# Side-chain swaps in a nanobody against a peptidase M48 protein

The starting design is a nanobody modelled with all three CDR loops against a largely strand-and-loop surface of its target, a peptidase M48 domain-containing protein from Pseudomonadota. Every structure and binding verdict here comes from computation, not from experiment.

Target sequence: MKYLILIILLTLNLNAKAESVPEIADPKLNDVALAIYVEGEIVILYNPNFCNMLGPLVCKFFLAHEYGHINLGHVLTGTYSAQTDLEADCWAVKNAPLLHVQAAHQHFLKDGFMGNWPHGTGVKRAERMSYCSAF

Starting nanobody: QVKLQQSGGGLVQPGGSLRLSCAASESIDGFHIMGWYRQAPGNQRELVATIFSGGVTRYADSVKGRFTISRDNAKNTVYLQMNNLEPGDTAVYYCNLIIYESRTQYNRYWGQGTQVTVSS

This is the structural model for those sequences.
């Protein structure tokens, strides 16, 4: 499984490397999306109700953030922090379709300071995304 | 408290087929994994097949092409169809359920075990 992700990164452009991981609906998930390593497999869980509330473009950005964790090795190493979340956001900004990135940026601006995500408020996350374009 | 009730084992000749069933006592709404393990005398318990709540399946190399895992969501039941059985498939087969609470916390449940014997 790790091998397939690495091969996809080496043999295909960035557009294909995020497509091999199963995305599994979990309506009980207390998050929009979450990449986990379970029984020798990397999978992405997503809450379909939260995705429906956010809309498809914003939901796709949250998924891209989890692909960032996968592609940067955070899932297999278990390294989760403010820094690795910044890296995952920036991976998503660089690799997700522009329309998804733009929709997520607008979403975080509207979320204001009411966001409860462990990486800061919505406005701070929108600011962070703007710095990722320099990379 | 989830309980797993197994059925469907027995004695069969080489080349024969059996179908194992495992019913969960309640539906599980969140992410979970069901599957089958087996243990032959003197060996450690080994994975045979898994099915994720999204329908993704995985198989041990020794059973690929011969065994099929499937699920009836309405009955909360997982099945293992075992074809072309070989003497090396003789074991006690255990149903397994894993329910994730968080990235690092989960509960694992086992069925009572079902003997499968393939006579040589």
């Amino acid at each position: 499984m790790k091998y397939l992700i690495l091969i996809i990164l080496l043999t295909l452009n960035l557009n294909a490397k995020a497509e091999s991981v199963p995305e599994i609906a979990d309506p009980k998930l207390n998050d929009v999306a979450l990449a986990i390593y379970v029984e020798g497999e990397i999978v992405i869980l997503y809450n379909p109700n939260f995705c429906n509330m956010l809309g498809p473009l914003v939901c796709k950005f949250f998924l891209a953030h989890e692909y960032g964790h996968i592609n940067l090795g955070h899932v297999l190493t278990g390294t989760y922090s403010a820094q690795t979340d910044l890296e995952a956001d920036c991976w998503a900004v660089k690799n997700a379709p522009l329309l998804h990135v733009q929709a997520a940026h607008q979403h975080f601006l509207k979320d204001g300071f009411m966001g409860n995500w462990p990486h800061g408020t919505g406005v701070k996350r929108a600011e962070r995304m703007s710095y990722c374009s320099a990379f | 408290q989830v309980k797993l009730q197994q059925s469907g084992g027995g004695l069969v000749q080489p080349g024969g087929s059996l179908r194992l069933s495992c019913a969960a006592s309640e539906s599980i709404d969140g992410f979970h994994i069901m599957g089958w393990y087996r243990q032959a005398p003197g060996n450690q318990r080994e994975l045979v097949a898994t099915i994720f709540s999204g329908g993704v399946t995985r198989y041990a190399d020794s059973v690929k092409g011969r065994f099929t895992i499937s699920r009836d969501n309405a009955k909360n039941t997982v099945y293992l169809q075992m074809n072309n059985l070989e003497p090396g498939d003789t074991a006690v087969y255990y149903c397994n359920l894993i329910i994730y609470e968080s990235r690092t916390q989960y509960n694992r449940y086992w069925g009572q075990g079902t003997q499968v014997t393939v006579s040589s």

Numbering runs sequentially along each chain, without an antibody scheme. The nanobody's F31, I33, F52 and Y100 gather around the target's V38, with F31 and F52 also reaching I24. Binder R58 and R108 form salt bridges to target E41 and E39 respectively, and binder R103 lies against target L34, I36 and Y80.

## Trial 1: F52→L/S53→G/G54→R

These CDR2 swaps together score below the starting design. Binder F52 originally covers target I24, V38, E41 and V43, while S53 and G54 only graze I24. The variant cannot be placed reliably. Losing the broad aromatic ring may matter, but its effect is inseparable from the other swaps.

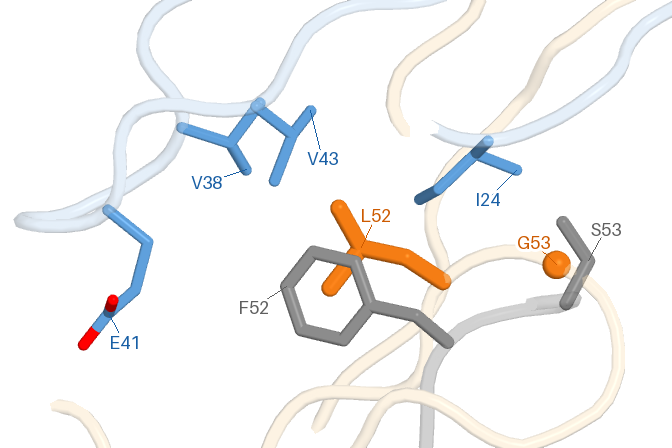
F52→L and S53→G near target I24, V38, E41 and V43, with old side chains gray, new ones orange and target residues blue. In every panel, a dashed line is a polar contact in that particular model; the text goes by what most predictions agree on, which may be fewer bonds.

## Trial 2: G30→W

Tryptophan at this CDR1 position scores below the start. The glycine just brushes target D26 and K28, and its replacement leaves the binding mode uncertain. In this arrangement, the loop may need glycine's small size or backbone freedom.

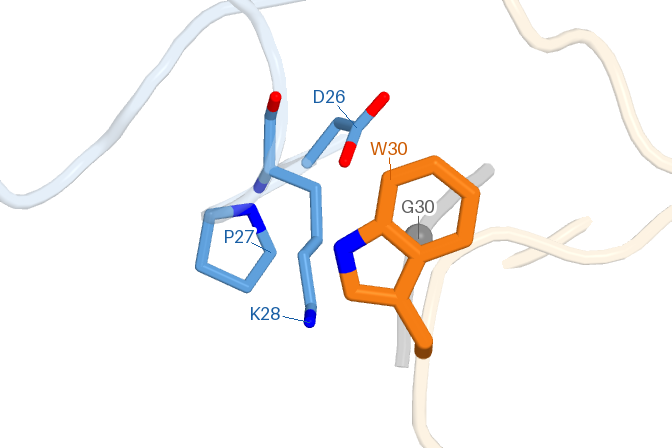
G30→W laid onto the earlier pose, beside target D26, P27 and K28.

## Trial 3: G30→Q/R58→K/I98→N

The combination scores below the starting design. Besides replacing the glycine, it shortens the binder's salt-bridge partner for target E41 and makes I98, which rests against target E39, polar. No dependable complex emerges to show which change matters.

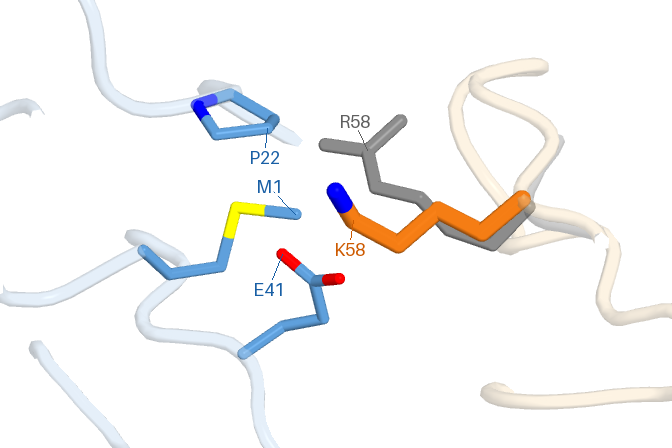
R58→K superimposed on the earlier pose, with target M1, P22 and E41.

## Trial 4: S53→I

With isoleucine here, the nanobody scores below the start. Serine's neighbor, target I24, might seem to invite a hydrophobic partner, yet the docking becomes uncertain. A branched, nonpolar group may sit poorly so near the target's acidic D26.

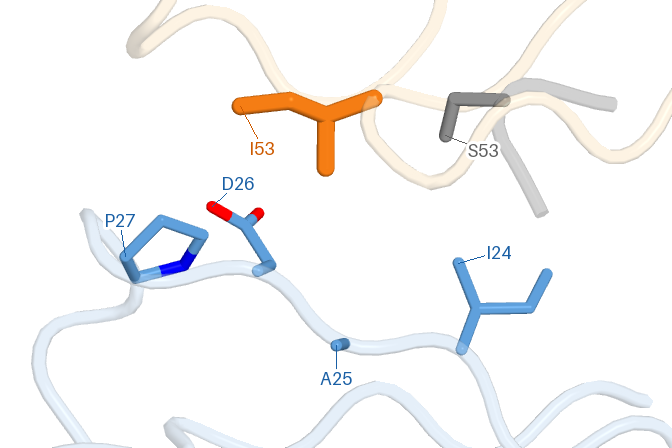
S53→I alongside target I24, A25, D26 and P27.

## Trial 5: G30→S

Serine scores below the original glycine. This small polar side chain could in principle hydrogen-bond to target D26 or K28, but the model settles on no clear placement. Bulk alone seems an insufficient explanation for this position's sensitivity.

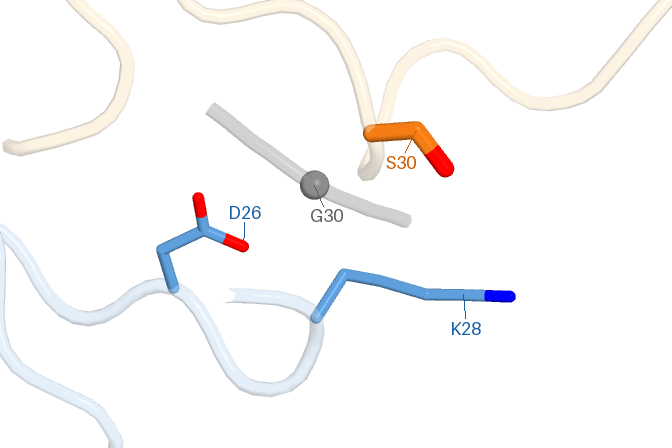
G30→S overlaid on the earlier pose near target D26 and K28.

## Trial 6: G30→P

The proline variant scores below the start. Proline restricts the backbone and removes its amide hydrogen, right beside binder F31, whose backbone bonds to target D26. That could disturb CDR1, though the predicted complex is too uncertain to tell.

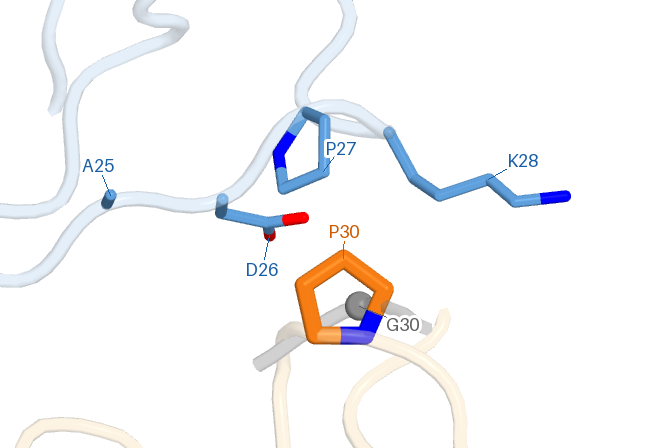
G30→P laid onto the earlier pose, with the target stretch from A25 to K28.

## Trial 7: G30→F

Phenylalanine scores below glycine. Where there was only a light touch on target D26 and K28, the swap introduces a ring that complements neither charge, and no trustworthy arrangement results.

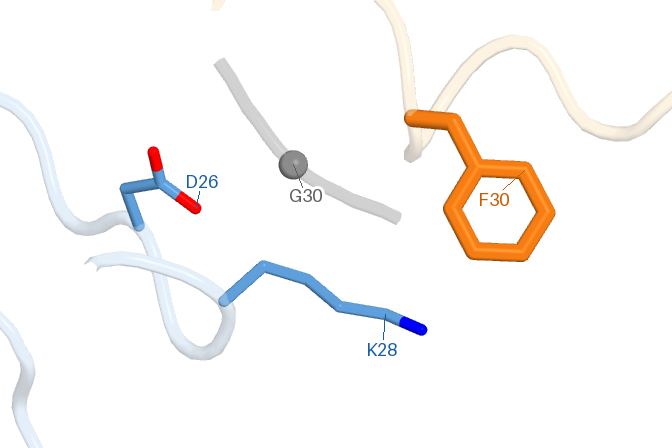
G30→F superimposed on the earlier pose beside target D26 and K28.

## Trial 8: G30→A/R103→S/R108→D

Together these score below the starting design. Serine lacks the reach of binder R103 across target L34, I36 and Y80, and aspartate puts a negative charge where R108 paired with target E39. Repulsion is plausible, but the complex is poorly defined and the glycine changes too.

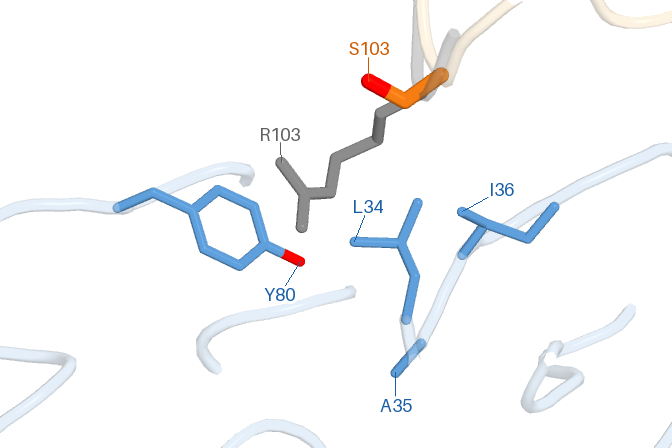
R103→S overlaid on the earlier pose, with target L34, A35, I36 and Y80.

## Trial 9: H32→Y/V56→I/R108→D

This set scores below the start. Binder H32 has no persistent contact beforehand, V56 leans on target P22, and R108 bridges to target E39. The variant's placement is unclear. The charge reversal is again a suspect, though it is not tested alone.

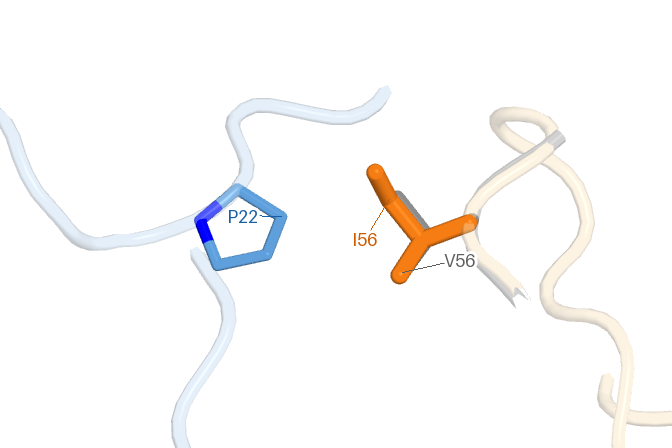
V56→I laid onto the earlier pose next to target P22.

## Trial 10: G30→V/R58→F/I98→K

The result scores below the starting design. Phenylalanine cannot keep the salt bridge from binder R58 to target E41. Lysine at 98 might pair with target E39, but without a credible docking there is no evidence that it does, nor any way to apportion the loss.

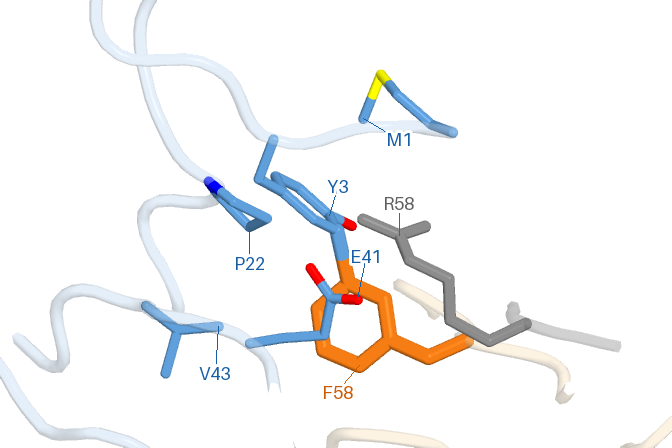
R58→F with target M1, Y3, P22, E41 and V43.

## Trial 11: R103→I

Isoleucine scores about level with the start and is not kept. It holds target L34 and Y80 but lets go of I36, and the nanobody shifts. Binder S53 and G54 gain hydrogen bonds to target D26, and F52 reaches L45. Meanwhile binder F31 loses its D26 bond and I24 contact, and D29 leaves target K28. The gains and losses appear to cancel.

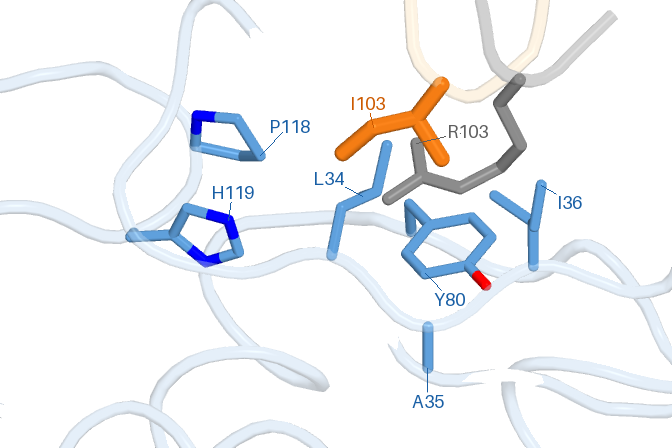
R103→I among target L34, I36, Y80, P118 and H119.

## Trial 12: R103→K

Lysine scores much the same as arginine, so the starting design stays. Of the contacts with target L34, I36 and Y80, only Y80 remains. Taken with the isoleucine result, this suggests that the starting pose asks little specifically of arginine here.

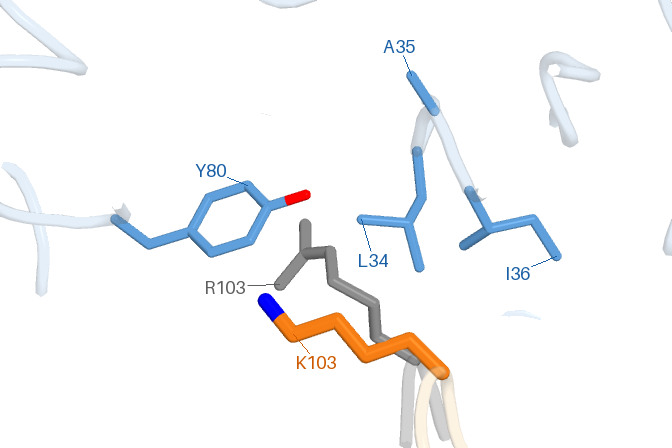
R103→K beside target L34, A35, I36 and Y80.

## Trial 13: I33→V

This CDR1 swap scores far above the start and becomes the best design so far. Isoleucine touches target V38 and E39. Valine, one carbon smaller, keeps only V38, while the nanobody's framework Y37 now rests against E39. Trimming the side chain may relieve crowding around that glutamate while preserving the hydrophobic contact, although the visible change is modest for so large a gain.

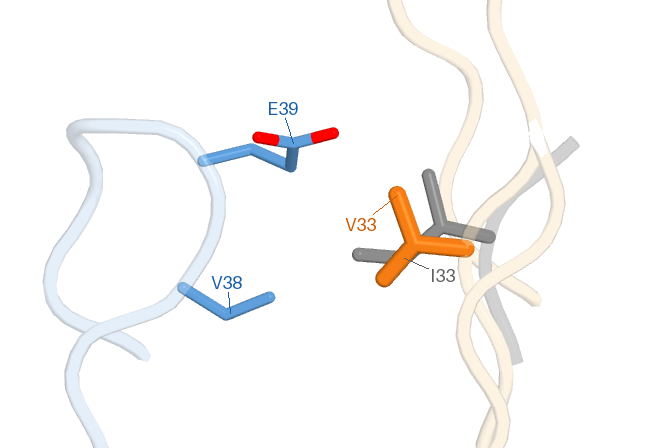
I33→V facing target V38 and E39.

## Trial 14: Y100→F

Removing this hydroxyl scores on a par with the I33→V design, which remains the best design so far. Both rings lie against target I36 and V38, so the ring seems to do the work. Elsewhere, binder I28, L47 and S53 gain contacts with target K28, E39 and D26 respectively, while binder D29 and F31 give some up.

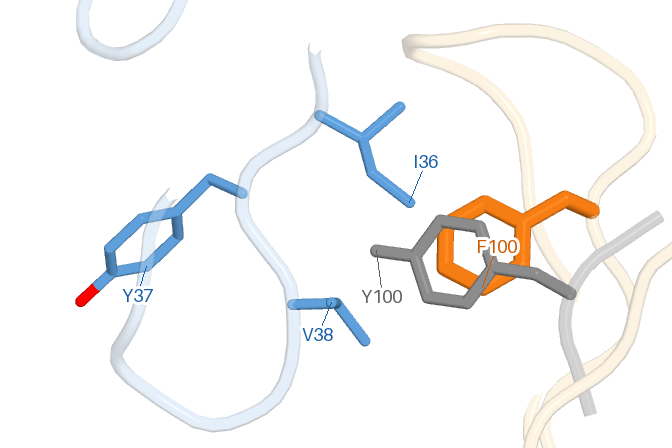
Y100→F against target I36, Y37 and V38.

## Trial 15: G30→E

Glutamate scores far below the best design so far. Glycine still skims target D26 and K28 in that design, whereas the variant has no convincing placement. The acid could attract K28, but repulsion from D26 or lost backbone freedom may outweigh that.

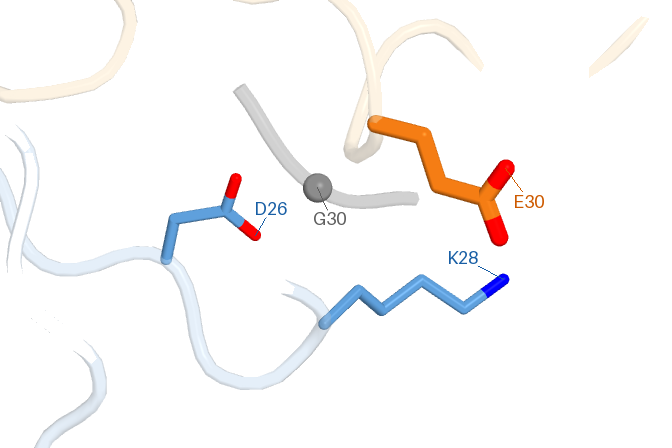
G30→E overlaid on the earlier pose near target D26 and K28.

## Trial 16: G30→N/S53→R/Y106→R

Added to I33→V, these swaps score above the best design so far, and all are carried forward. Where S53 only grazed target I24, R53 lies along D26 and K28, forming a salt bridge to D26 and a hydrogen bond to the K28 backbone. Binder N30 makes no lasting contact, and R106 lightly touches target Y37, where the tyrosine had no steady partner.

The nanobody also moves. Its F31 releases target I24 and D26, H32 meets L45, V56 meets I24, and R103 gains a salt bridge to D31. With CDR2 now holding D26, position 30 may be freer to leave glycine. R53 is an appealing explanation for the gain, but no variant isolates it.

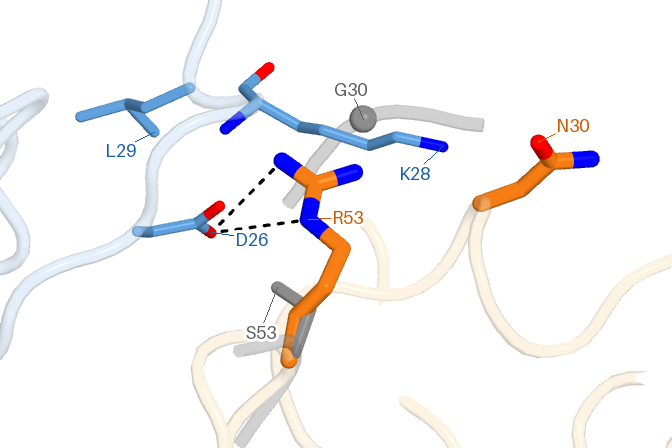
S53→R and G30→N with target D26, K28 and L29, the old binder laid onto the new pose.

## Trial 17: V56→T

Threonine scores above valine, and this variant takes over as the best design so far. Similar in shape, it keeps the contact with target I24 while trading a methyl for a hydroxyl, which may suit a partly exposed site. Binder R106 also gains a hydrogen bond to the backbone of target Y37, though the local contact does not explain why.

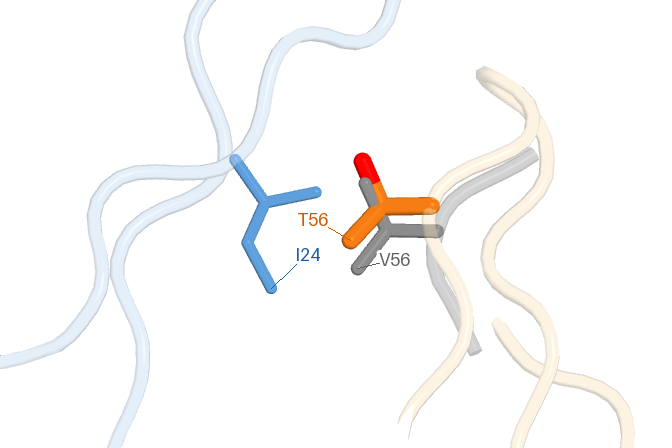
V56→T next to target I24.

## Trial 18: F52→M/G54→M/R103→K

This variant scores far below the best design so far and is dropped. Beforehand, binder F52 covers target I24, V43 and L45, and G54 skirts A25 to P27. Binder R103 now bridges to target D31 and E66, bonds to the A33 backbone and touches L34 and Y80. Lysine may not sustain that network, and the methionines could fit poorly, but the complex is too ill-defined to separate these causes.

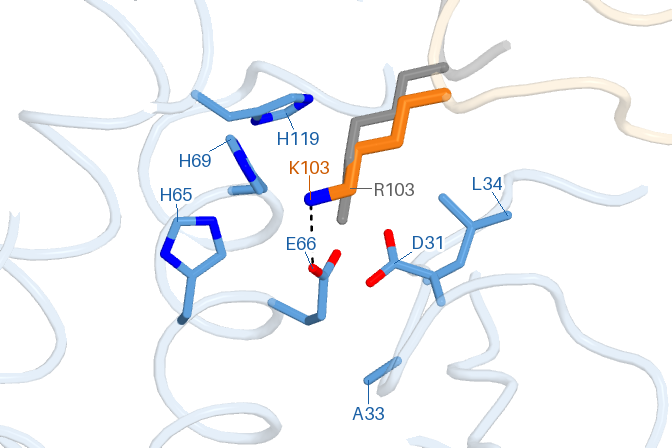
R103→K amid target D31, A33, L34, H65, E66, H69 and H119.

## The final design and what the target wants

The best design overall comes from trial 17 and carries G30→N/I33→V/S53→R/V56→T/Y106→R. It scores far above the start, with a confidently predicted interface.

Final nanobody: QVKLQQSGGGLVQPGGSLRLSCAASESIDNFHVMGWYRQAPGNQRELVATIFRGGTTRYADSVKGRFTISRDNAKNTVYLQMNNLEPGDTAVYYCNLIIYESRTQRNRYWGQGTQVTVSS

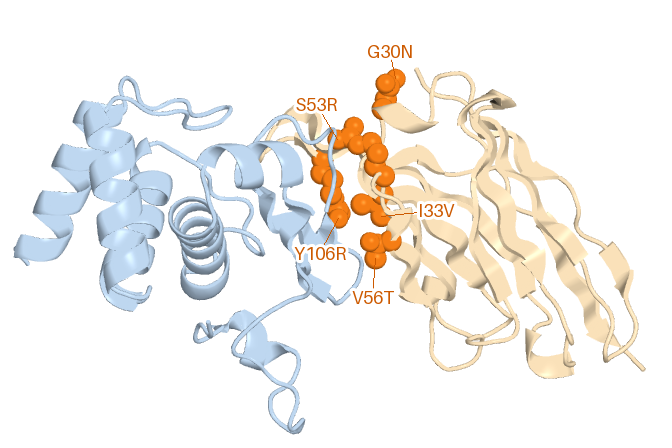
The final complex, with the target pale blue, the binder pale orange and side chains that differ from the start as orange spheres.

The predictions favor a closely fitted hydrophobic center ringed by charge pairs. The clearest single-swap preferences are a compact valine at binder position 33 against target V38, and threonine at 56 against target I24. Aromatic rings stay at binder 52, over target I24, V43 and L45, and at 100, over L34 and I36. Phenylalanine serves as well as tyrosine at 100 in the earlier pose.

Around them, the modelled interface uses binder arginines: R53 for target D26, R58 for E41, R108 for E39, R103 for D31 and E66, and R106 for the Y37 backbone. Binder D29 answers target K28. The individual worth of these pairs is less certain, since most of these positions change only in combinations.

The predictions argue against isoleucine at 53 and against replacing G30 on its own, as asparagine there is accepted only alongside other swaps and a shifted pose. More tentatively, they discourage removing the F52 ring, replacing R58 or putting an acid at 108, opposite the target's E39.